We started from an antibody Fv, a paired VH and VL, placed against a bacterial STAS domain-containing protein. Every structure here, and every verdict on binding, was computed, not measured.

The target, which may be one domain of a longer protein, reads: MLKITRVTGTGTTTLMVSGRIRAEELPDLRRSVEAEPTRDVVLDLSEVSLVDVEVVRFLLHCEMQGIRLAHCPAYVREWMVREKRPP

The starting design, heavy chain then light chain, reads: VH: QVQLQESGGGLVQPRGSLKLSCAASGFTFSDPNMNWVRQAPGKGLEWVARIIVSDNVAATYYADSVRDRFTISRDDSQSMLYLQMNNLKTEDTGIYYCVRLRGLGRFDYWGQGTTLTVSS VL: DIQLTQSPSSLAVSAGEKVTMNCKSSQNLNELGYPMNYLAWYRQKPGQSPKLLIYWDSKRASGVPDRFTGSGSGTDFTLTISSVQAEDLAVYYCKQVDIPITFGGGTKLEIK

Predicted starting complex, target first:
Amino acid sequence: MLKITRVTGTGTTTLMVSGRIRAEELPDLRRSVEAEPTRDVVLDLSEVSLVDVEVVRFLLHCEMQGIRLAHCPAYVREWMVREKRPP
Amino acid sequence: QVQLQESGGGLVQPRGSLKLSCAASGFTFSDPNMNWVRQAPGKGLEWVARIIVSDNVAATYYADSVRDRFTISRDDSQSMLYLQMNNLKTEDTGIYYCVRLRGLGRFDYWGQGTTLTVSS
Amino acid sequence: DIQLTQSPSSLAVSAGEKVTMNCKSSQNLNELGYPMNYLAWYRQKPGQSPKLLIYWDSKRASGVPDRFTGSGSGTDFTLTISSVQAEDLAVYYCKQVDIPITFGGGTKLEIK
Repeated sequence: MLKITRVTGTGTTTLMVSGRIRAEELPDLRRSVEAEPTRDVVLDLSEVSLVDVEVVRFLLHCEMQGIRLAHCPAYVREWMVREKRPP
Repeated sequence: QVQLQESGGGLVQPRGSLKLSCAASGFTFSDPNMNWVRQAPGKGLEWVARIIVSDNVAATYYADSVRDRFTISRDDSQSMLYLQMNNLKTEDTGIYYCVRLRGLGRFDYWGQGTTLTVSS
Repeated sequence: DIQLTQSPSSLAVSAGEKVTMNCKSSQNLNELGYPMNYLAWYRQKPGQSPKLLIYWDSKRASGVPDRFTGSGSGTDFTLTISSVQAEDLAVYYCKQVDIPITFGGGTKLEIK
């Protein structure tokens, strides 16, 4: 179950993301990222347990558009690298 | 306040090398996604390279036109961004901008630019 | 790669007139799937660096006057200046955020 907790700092909003993230939950995560259009947003992934390929692609695109990923699990980071290298 | 200042441009012969620098101040340099964007004389804007640092890991990205010839790097202790350019071609001629990327795809701060001319 | 085609390439208007310029994307930028993409507009005055005007299709950047309006979605985007002023003399570029980042070819606005 996806859970998002918002922590606001000086000029930065950290979204603490926890649990299993599935493709059907991406609209909720996207809305949370887009709710802070004037602030720096950080996705903290320290409590994320499982993701699927659509979530990996979403995280890659977040990073590309200027969203910082913090504490990304090693297997997620490795998977993102593979998705960045298309066949 | 945020300030970006490029330097190191000049006149170089084809197949030559040059390193551009960008001094950053007024923000936490290690957090932002940093980019180089260039503009040939009388032409439009072209994205060149990006470096992102996350969890002490750097990821770099390049436009196809500069891949394997240019290397983007940064020194967070000095708040510096660099672009090492090798095997330069006349089509690399232009103004090079240091640019900060913020969330939702915003290039919100641009330096003043430094000019590279590649000519025989 | 996503190509952005801007039109017109140039135009000239009198101060006070309304100006509309377009940016057309080779792919739908706002499709509900992933990846996410955001259309932005930049203004480059003669001899100056580009400056962000509009991001996320229609949101005005801080300090941008109300006369600048971004609109559109999907493949067709528009920048409108409701009453052009002399300082609006510039080239205007649209940009998308997917890798590789691409800009439109620009629309040059001149004031008669």

I number residues sequentially along each chain, and the prefixes H: and L: mark the binder's two chains. Residues without a prefix belong to the target.

The modelled site was a mixed surface. It had greasy patches around F58, M64 and P37, acidic residues such as E34 and D40, and basic ones such as R30, R68 and R77.

The heavy chain covered one side. In its first loop, H:D31 formed a salt bridge with R68. In the second, the side chains of H:R50 and H:D55 hydrogen-bonded to target backbone. In the third, H:R102 faced D40 with opposite charge, while H:L104 rested against P37 and, with H:G105, paired backbone to backbone with Q65. The light chain brought L:Y34 and L:M36 to R30 and F58, L:Y38 to E34, and L:I99 to M64.

In each round, replacements were tried on the best design so far.

## Round 1: H:R102K + H:G105Q

The first two replacements, H:R102K + H:G105Q, both sat in the third heavy loop. The pair scored level with the starting design, which stayed the best design so far. H:K102 kept the contact and salt bridge with D40, while H:Q105 lost the backbone pairing with Q65. Lysine carries the same positive charge as arginine, which probably helped to hold the score steady.

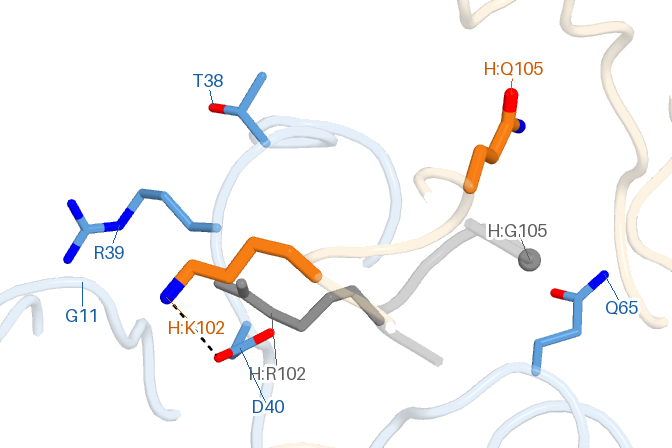
H:R102K and H:G105Q beside D40 and Q65, with the old side chains in gray, the new ones in orange and the target's residues in blue. Throughout, dashed lines are the polar contacts of just the one model drawn; the text counts only contacts that most of the models share.

## Round 2: L:P35R + L:M36L

Next came L:P35R + L:M36L, neighbours in the first light loop. Again the score hardly moved, and the starting design was kept. L:R35 still touched H61, as proline had. L:L36 held on to R30 and F58, and added H61, including a hydrogen bond from its own backbone. Leucine is greasy like methionine, so a similar result seems reasonable.

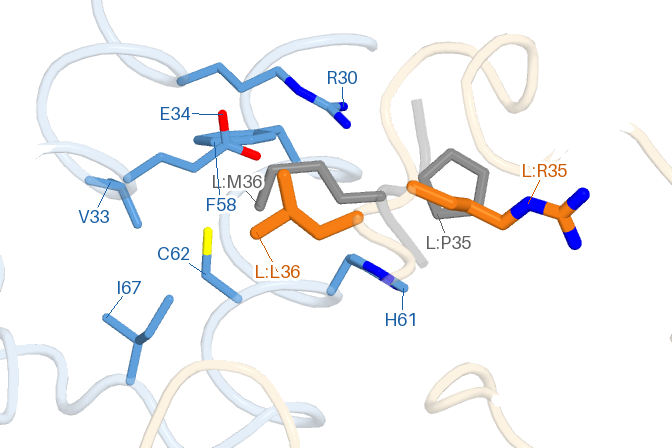
L:M36L and L:P35R near R30, F58 and H61.

## Round 3: H:L104G + L:N30L

H:L104G removed a side chain from the third heavy loop, and L:N30L changed a first-loop residue of the light chain. Together they ranked about even with the starting design, which remained in place. Glycine gave up the contact with P37 but kept the backbone pairing with Q65, which may have cushioned the loss. Position L:30 had no steady target contact before or after.

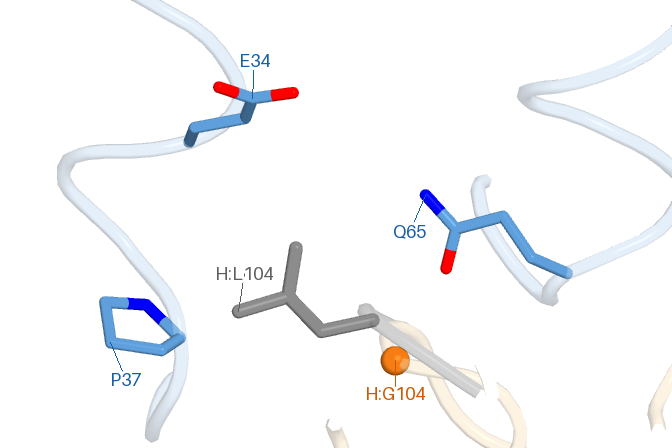
H:L104G near P37 and Q65.

## Round 4: H:L104F + L:P35S

This round paired H:L104F with L:P35S. It came out ahead in the prediction and became the best design so far. H:L104 had touched P37; H:F104 reached V33, E34, P37 and V41 while keeping the backbone pairing with Q65. L:S35 stayed against H61, much as proline had. The larger aromatic ring probably helped by covering more of the greasy surface, though the two replacements were not tested apart.

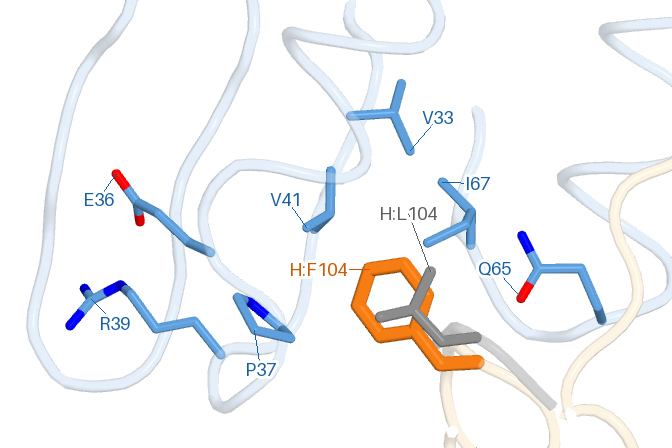
H:L104F among V33, P37, V41 and Q65.

## Round 5: H:R106S + L:Y38D

H:R106S, in the third heavy loop, was joined by L:Y38D, in the first light loop. The pair scored below the best design so far and was dropped. H:R106 had formed a salt bridge with D40; H:S106 hydrogen-bonded to R39 instead. L:Y38 had hydrogen-bonded to E34 and lain against Q65, whereas L:D38 held no steady contact. A likely reason is charge: serine cannot pair with D40 as arginine did, and aspartate repeats the charge of E34.

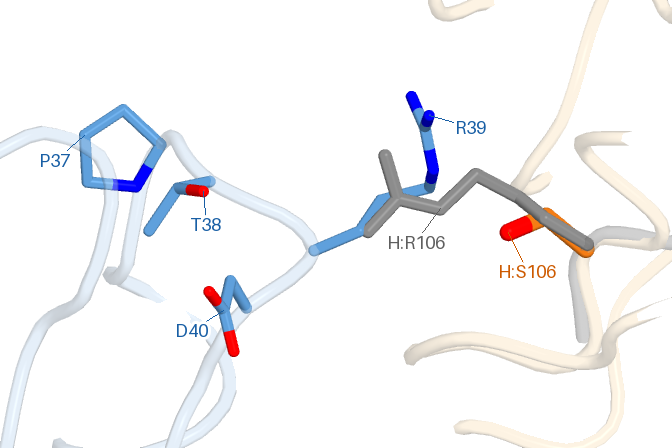
H:R106S with R39 and D40.

## Round 6: L:S35R + L:I99F

Both replacements were in the light chain: L:S35R in the first loop and L:I99F in the third. By the score the pair was superior, and it was carried forward. L:R35 had only a marginal contact with H61, where serine had sat more firmly. L:I99 had touched M64; L:F99 touched M64 and R85. The bigger aromatic side chain is the plainer explanation, but the pairing leaves the credit unsettled.

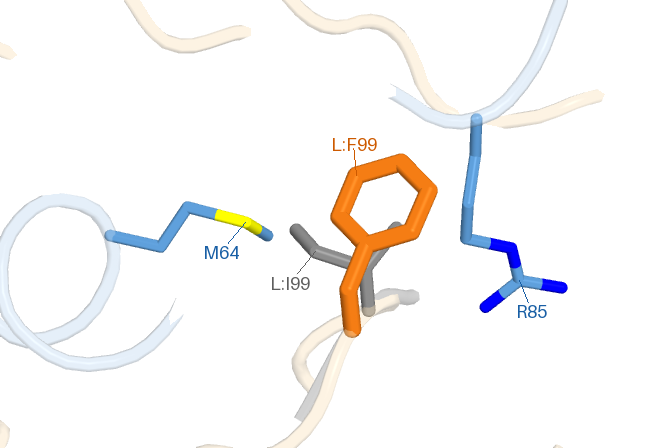
L:I99F beside M64 and R85.

## Round 7: H:D31L + L:F99G

Here H:D31L altered the first heavy loop, and L:F99G stripped the side chain from the position just changed. The score stayed about where it was, so the best design so far was kept. In that design H:D31 had no steady contact, and neither did H:L31. L:G99 lost R85 and kept only a trace of M64. The lost contacts would suggest a penalty, so they do not explain the level result.

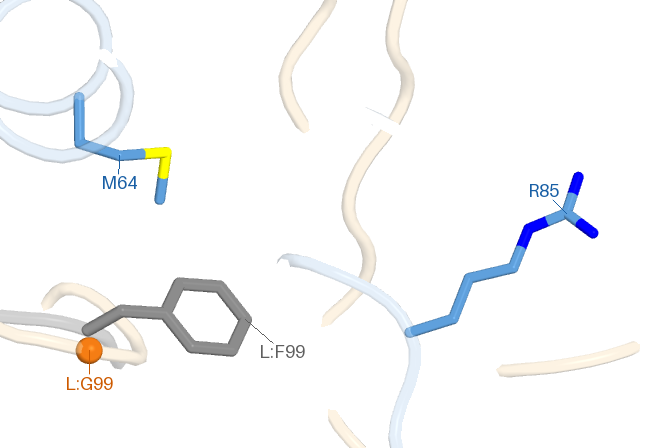
L:F99G near M64 and R85.

## Round 8: H:I52T + L:M36R

H:I52T sat in the second heavy loop, L:M36R in the first light loop. The modelled interface deteriorated, and the pair was set aside. H:T52 still touched E63. L:M36 had covered R30, E34, F58 and H61; L:R36 gained a salt bridge with E34 but lost the contact with F58 and came close to R30. Two positive charges in proximity probably offset some of the benefit of that new salt bridge.

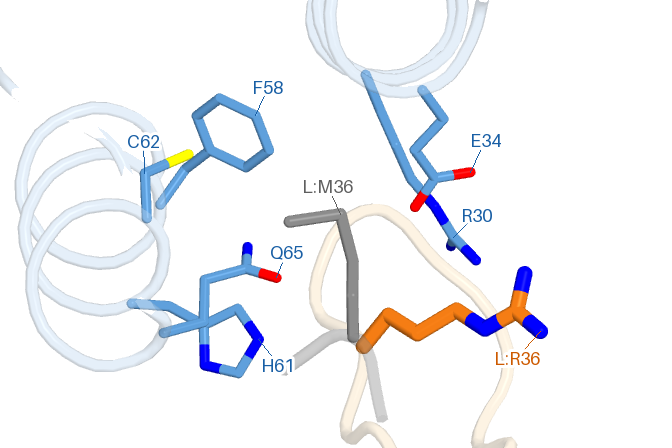
L:M36R among R30, E34, F58 and H61.

## Round 9: H:S54N + H:R102K

The heavy chain took both changes, H:S54N in the second loop and H:R102K in the third. The result was a near tie, and the best design so far stood. H:S54 had hydrogen-bonded to R77 and to the backbone of L69; H:N54 bonded to E63 instead. H:K102 preserved the salt bridge with D40. One polar side chain replaced another and the positive charge survived, which fits a small effect.

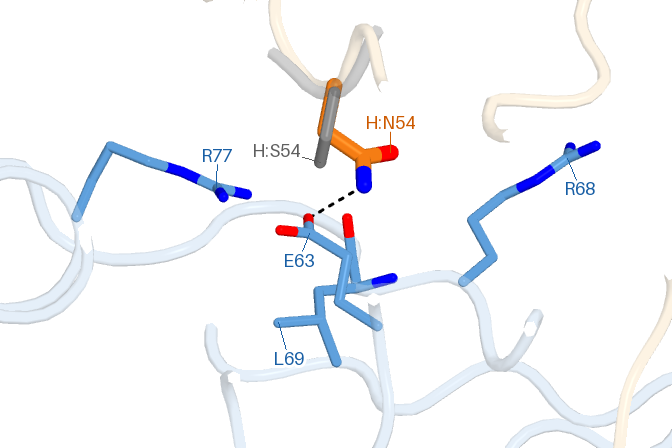
H:S54N with E63, L69 and R77.

## Round 10: H:F104Q + L:K59H

H:F104Q revisited the third heavy loop, while L:K59H changed the second light loop. The score was essentially unchanged, and the earlier design was retained. H:Q104 lost the contacts with V33, E34 and P37 but kept its backbone pairing with Q65. L:H59 still touched P37, as lysine had. The surviving backbone pairing may have softened the loss of the ring, though the contacts alone would have suggested a setback.

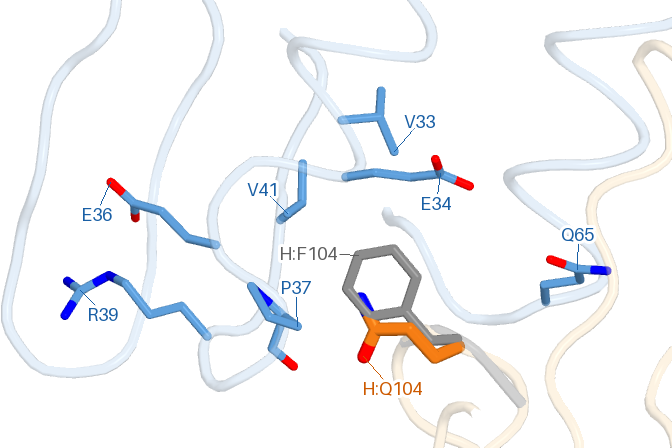
H:F104Q near V33, E34, P37 and Q65.

## Round 11: H:V57I + L:F99I

H:V57I enlarged a side chain in the second heavy loop, and L:F99I restored the starting residue in the third light loop. The combination came out behind in the prediction and was not kept. H:I57 gained a contact with R77. L:I99 stayed on M64 but lost R85, and elsewhere H:L101 let go of Q65. The smaller, non-aromatic side chain at L:99 may have contributed.

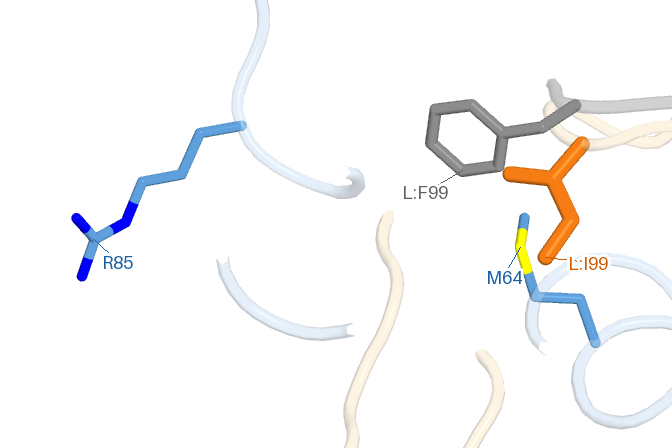
L:F99I beside M64 and R85.

## Round 12: H:L101S + L:D98G

H:L101S and L:D98G fell in the third loops of the two chains. The pair was inferior by the score, so the best design so far did not change. H:L101 had rested on Q65; H:S101 had no steady contact. L:D98 and L:G98 both made only marginal contact with H61. Serine is smaller and more polar than leucine, a plausible reason for the lost coverage. Elsewhere, the hydrogen bond from H:N33 to the backbone of E63 also disappeared.

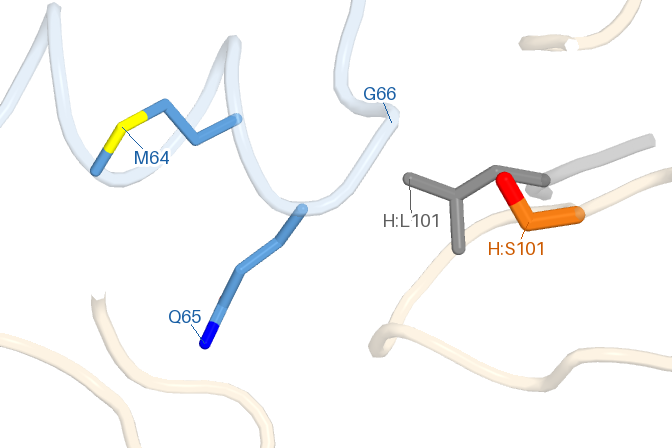
H:L101S facing M64, Q65 and G66.

## Round 13: L:N30D + L:M36L

Both L:N30D and L:M36L lay in the first light loop. The score did not separate this version from the best design so far, which was kept. Position L:30 again had no steady contact with either residue. L:L36 stayed on R30 and F58 but lost E34 and H61, including the hydrogen bond from its backbone to H61. Its greasy character was preserved, which may account for the small effect.

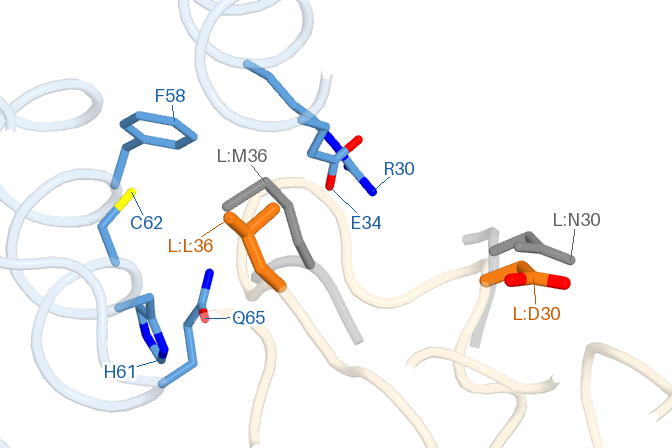
L:M36L and L:N30D near R30, E34, F58 and H61.

## Round 14: H:R106W + L:M36Q

H:R106W put a large aromatic in the third heavy loop, and L:M36Q put a polar side chain in the first light loop. This version scored far below the best design so far and was rejected. The modelled pose shifted. H:W106 lost the salt bridge with D40 and only grazed P37, while L:Q36 kept little more than a brush with E34. Losing a positive charge opposite D40 is one likely cause, but the shift blurs any finer reading.

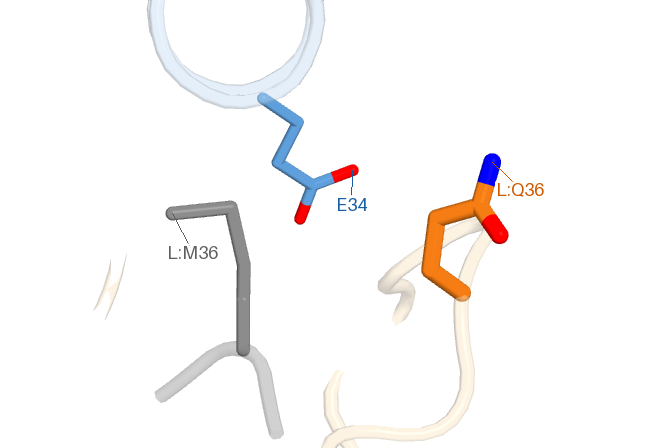
L:M36Q near E34, with the old binder laid onto the new pose.

## Round 15: L:M36L + L:P100T

L:M36L returned, this time with L:P100T in the third light loop. The modelled interface improved, and this became the best design so far. L:L36 touched R30, F58 and C62, and its backbone hydrogen-bonded to Q65. Position L:100 had no steady contact before or after. Nearby, L:F99 gained L60, and the backbone of L:V97 bonded to Q65. Leucine suits a greasy patch, but so did methionine, and the contacts do not show what L:P100T added.

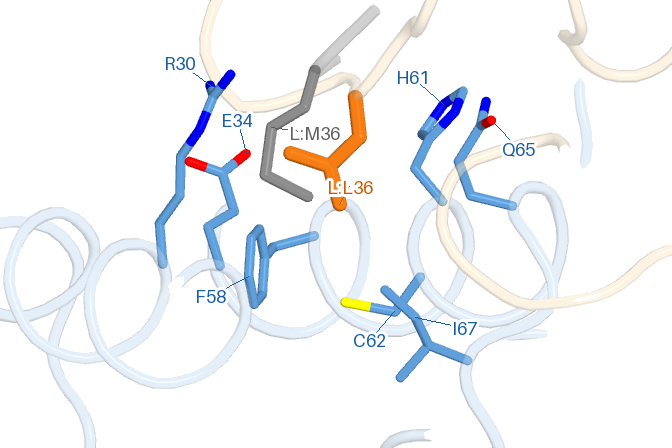
L:M36L among R30, F58, C62 and Q65.

## Round 16: H:P32Y + H:N56G

H:P32Y and H:N56G changed the first and second heavy loops. They scored neither clearly above nor below the best design so far, which stayed in place. H:P32 had touched R68; H:Y32 hydrogen-bonded to D40 instead. Position H:56 had no steady contact in either form. The new polar contact may have balanced losses elsewhere, including those between H:S54 and the backbone of L69 and between H:L101 and Q65.

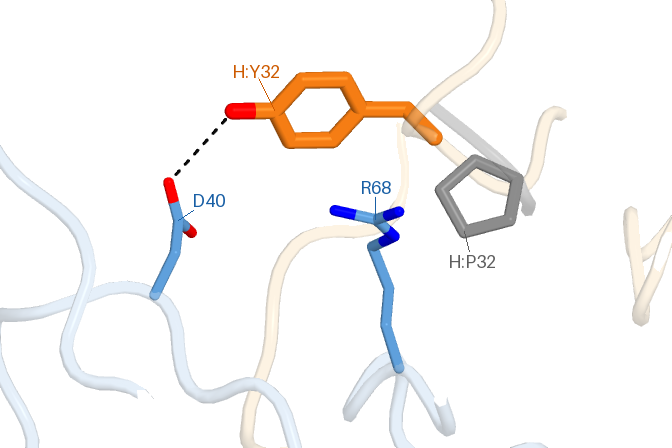
H:P32Y between D40 and R68.

## Round 17: H:D31G + H:G105Y

H:D31G removed a charged side chain from the first heavy loop; H:G105Y added a large one to the third. The pair fell far behind in the prediction and was discarded. The salt bridge between H:D31 and R68 vanished. H:Y105 touched Q65 and bonded to the backbone of H61, but neighbouring H:F104 lost its backbone pairing with Q65 and its contacts with V41 and I67. The bulk of tyrosine probably disturbed the loop, though the lost charge may matter too.

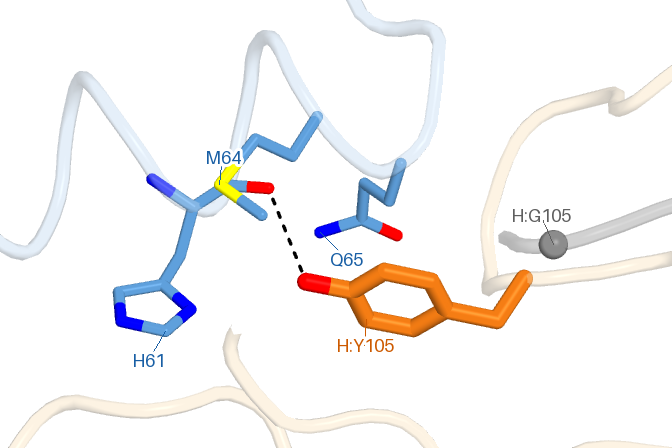
H:G105Y near H61, M64 and Q65.

## Round 18: H:P32Y + H:L101N

H:P32Y came back, now with H:L101N in the third heavy loop. The score dropped below that of the best design so far, and neither replacement was adopted. H:Y32 again exchanged R68 for a hydrogen bond to D40. H:L101 had rested on Q65; H:N101 made only faint contact with M64, Q65 and G66. H:S54 also lost its hydrogen bonds to E63, R77 and the backbone of L69. Asparagine's polarity probably suited this spot less than leucine's greasy side chain.

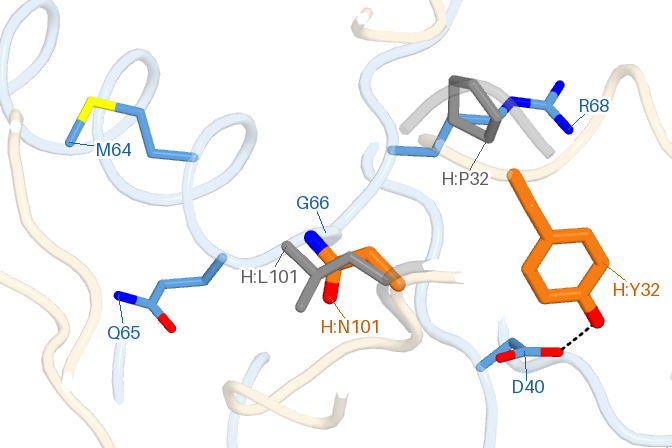
H:P32Y and H:L101N with D40, R68, M64, Q65 and G66.

## The final design

The overall best was the design from round 15, which scored far above the start in the prediction. It carried H:L104F, L:P35R, L:M36L, L:I99F and L:P100T. Its sequence, heavy chain then light chain, reads: VH: QVQLQESGGGLVQPRGSLKLSCAASGFTFSDPNMNWVRQAPGKGLEWVARIIVSDNVAATYYADSVRDRFTISRDDSQSMLYLQMNNLKTEDTGIYYCVRLRGFGRFDYWGQGTTLTVSS VL: DIQLTQSPSSLAVSAGEKVTMNCKSSQNLNELGYRLNYLAWYRQKPGQSPKLLIYWDSKRASGVPDRFTGSGSGTDFTLTISSVQAEDLAVYYCKQVDFTITFGGGTKLEIK

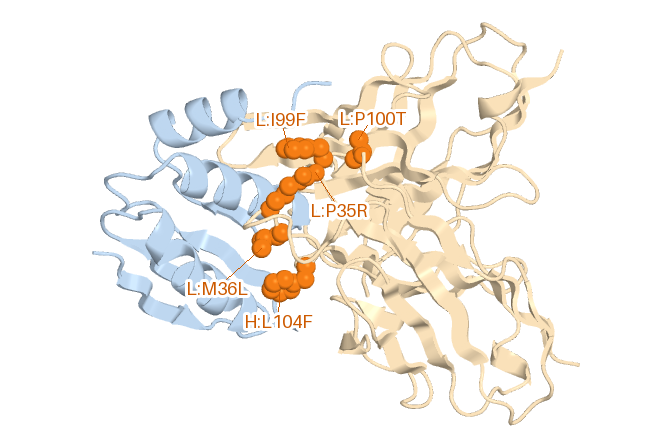
The whole final complex, with the target in pale blue, the binder in pale orange and the side chains that differ from the start as orange spheres.

## What this target wants from a binder

The predictions favored a binder that matches both the greasy and the charged parts of this surface. Around D40, they favored positive charge. Lysine stood in for arginine at H:102 in two level rounds, while both rounds that removed arginine from H:106 scored lower, each with a second replacement alongside.

Near V33 and P37, phenylalanine at H:104 was part of a gain, yet glycine and glutamine versions held level with their parents. An aromatic there looks helpful, not essential. Leucine at H:101 is worth keeping: serine and asparagine both appeared in losing pairs. Tyrosine at H:32 was in one of those pairs too, but it had also been in a level one.

Near R30 and F58, L:36 favored a greasy side chain. Leucine was level twice and ahead once, whereas arginine and glutamine appeared in losing pairs. Facing M64 and R85, phenylalanine at L:99 was in a winning pair and isoleucine in a losing one, but glycine's level result keeps that lesson tentative. L:35 tolerated proline, serine and arginine.

The main things to avoid are bulk at H:105, an acid at L:38 beside E34, and the loss of H:D31 where it pairs with R68. Each of those warnings comes from paired replacements, so each remains a predicted tendency, not a rule.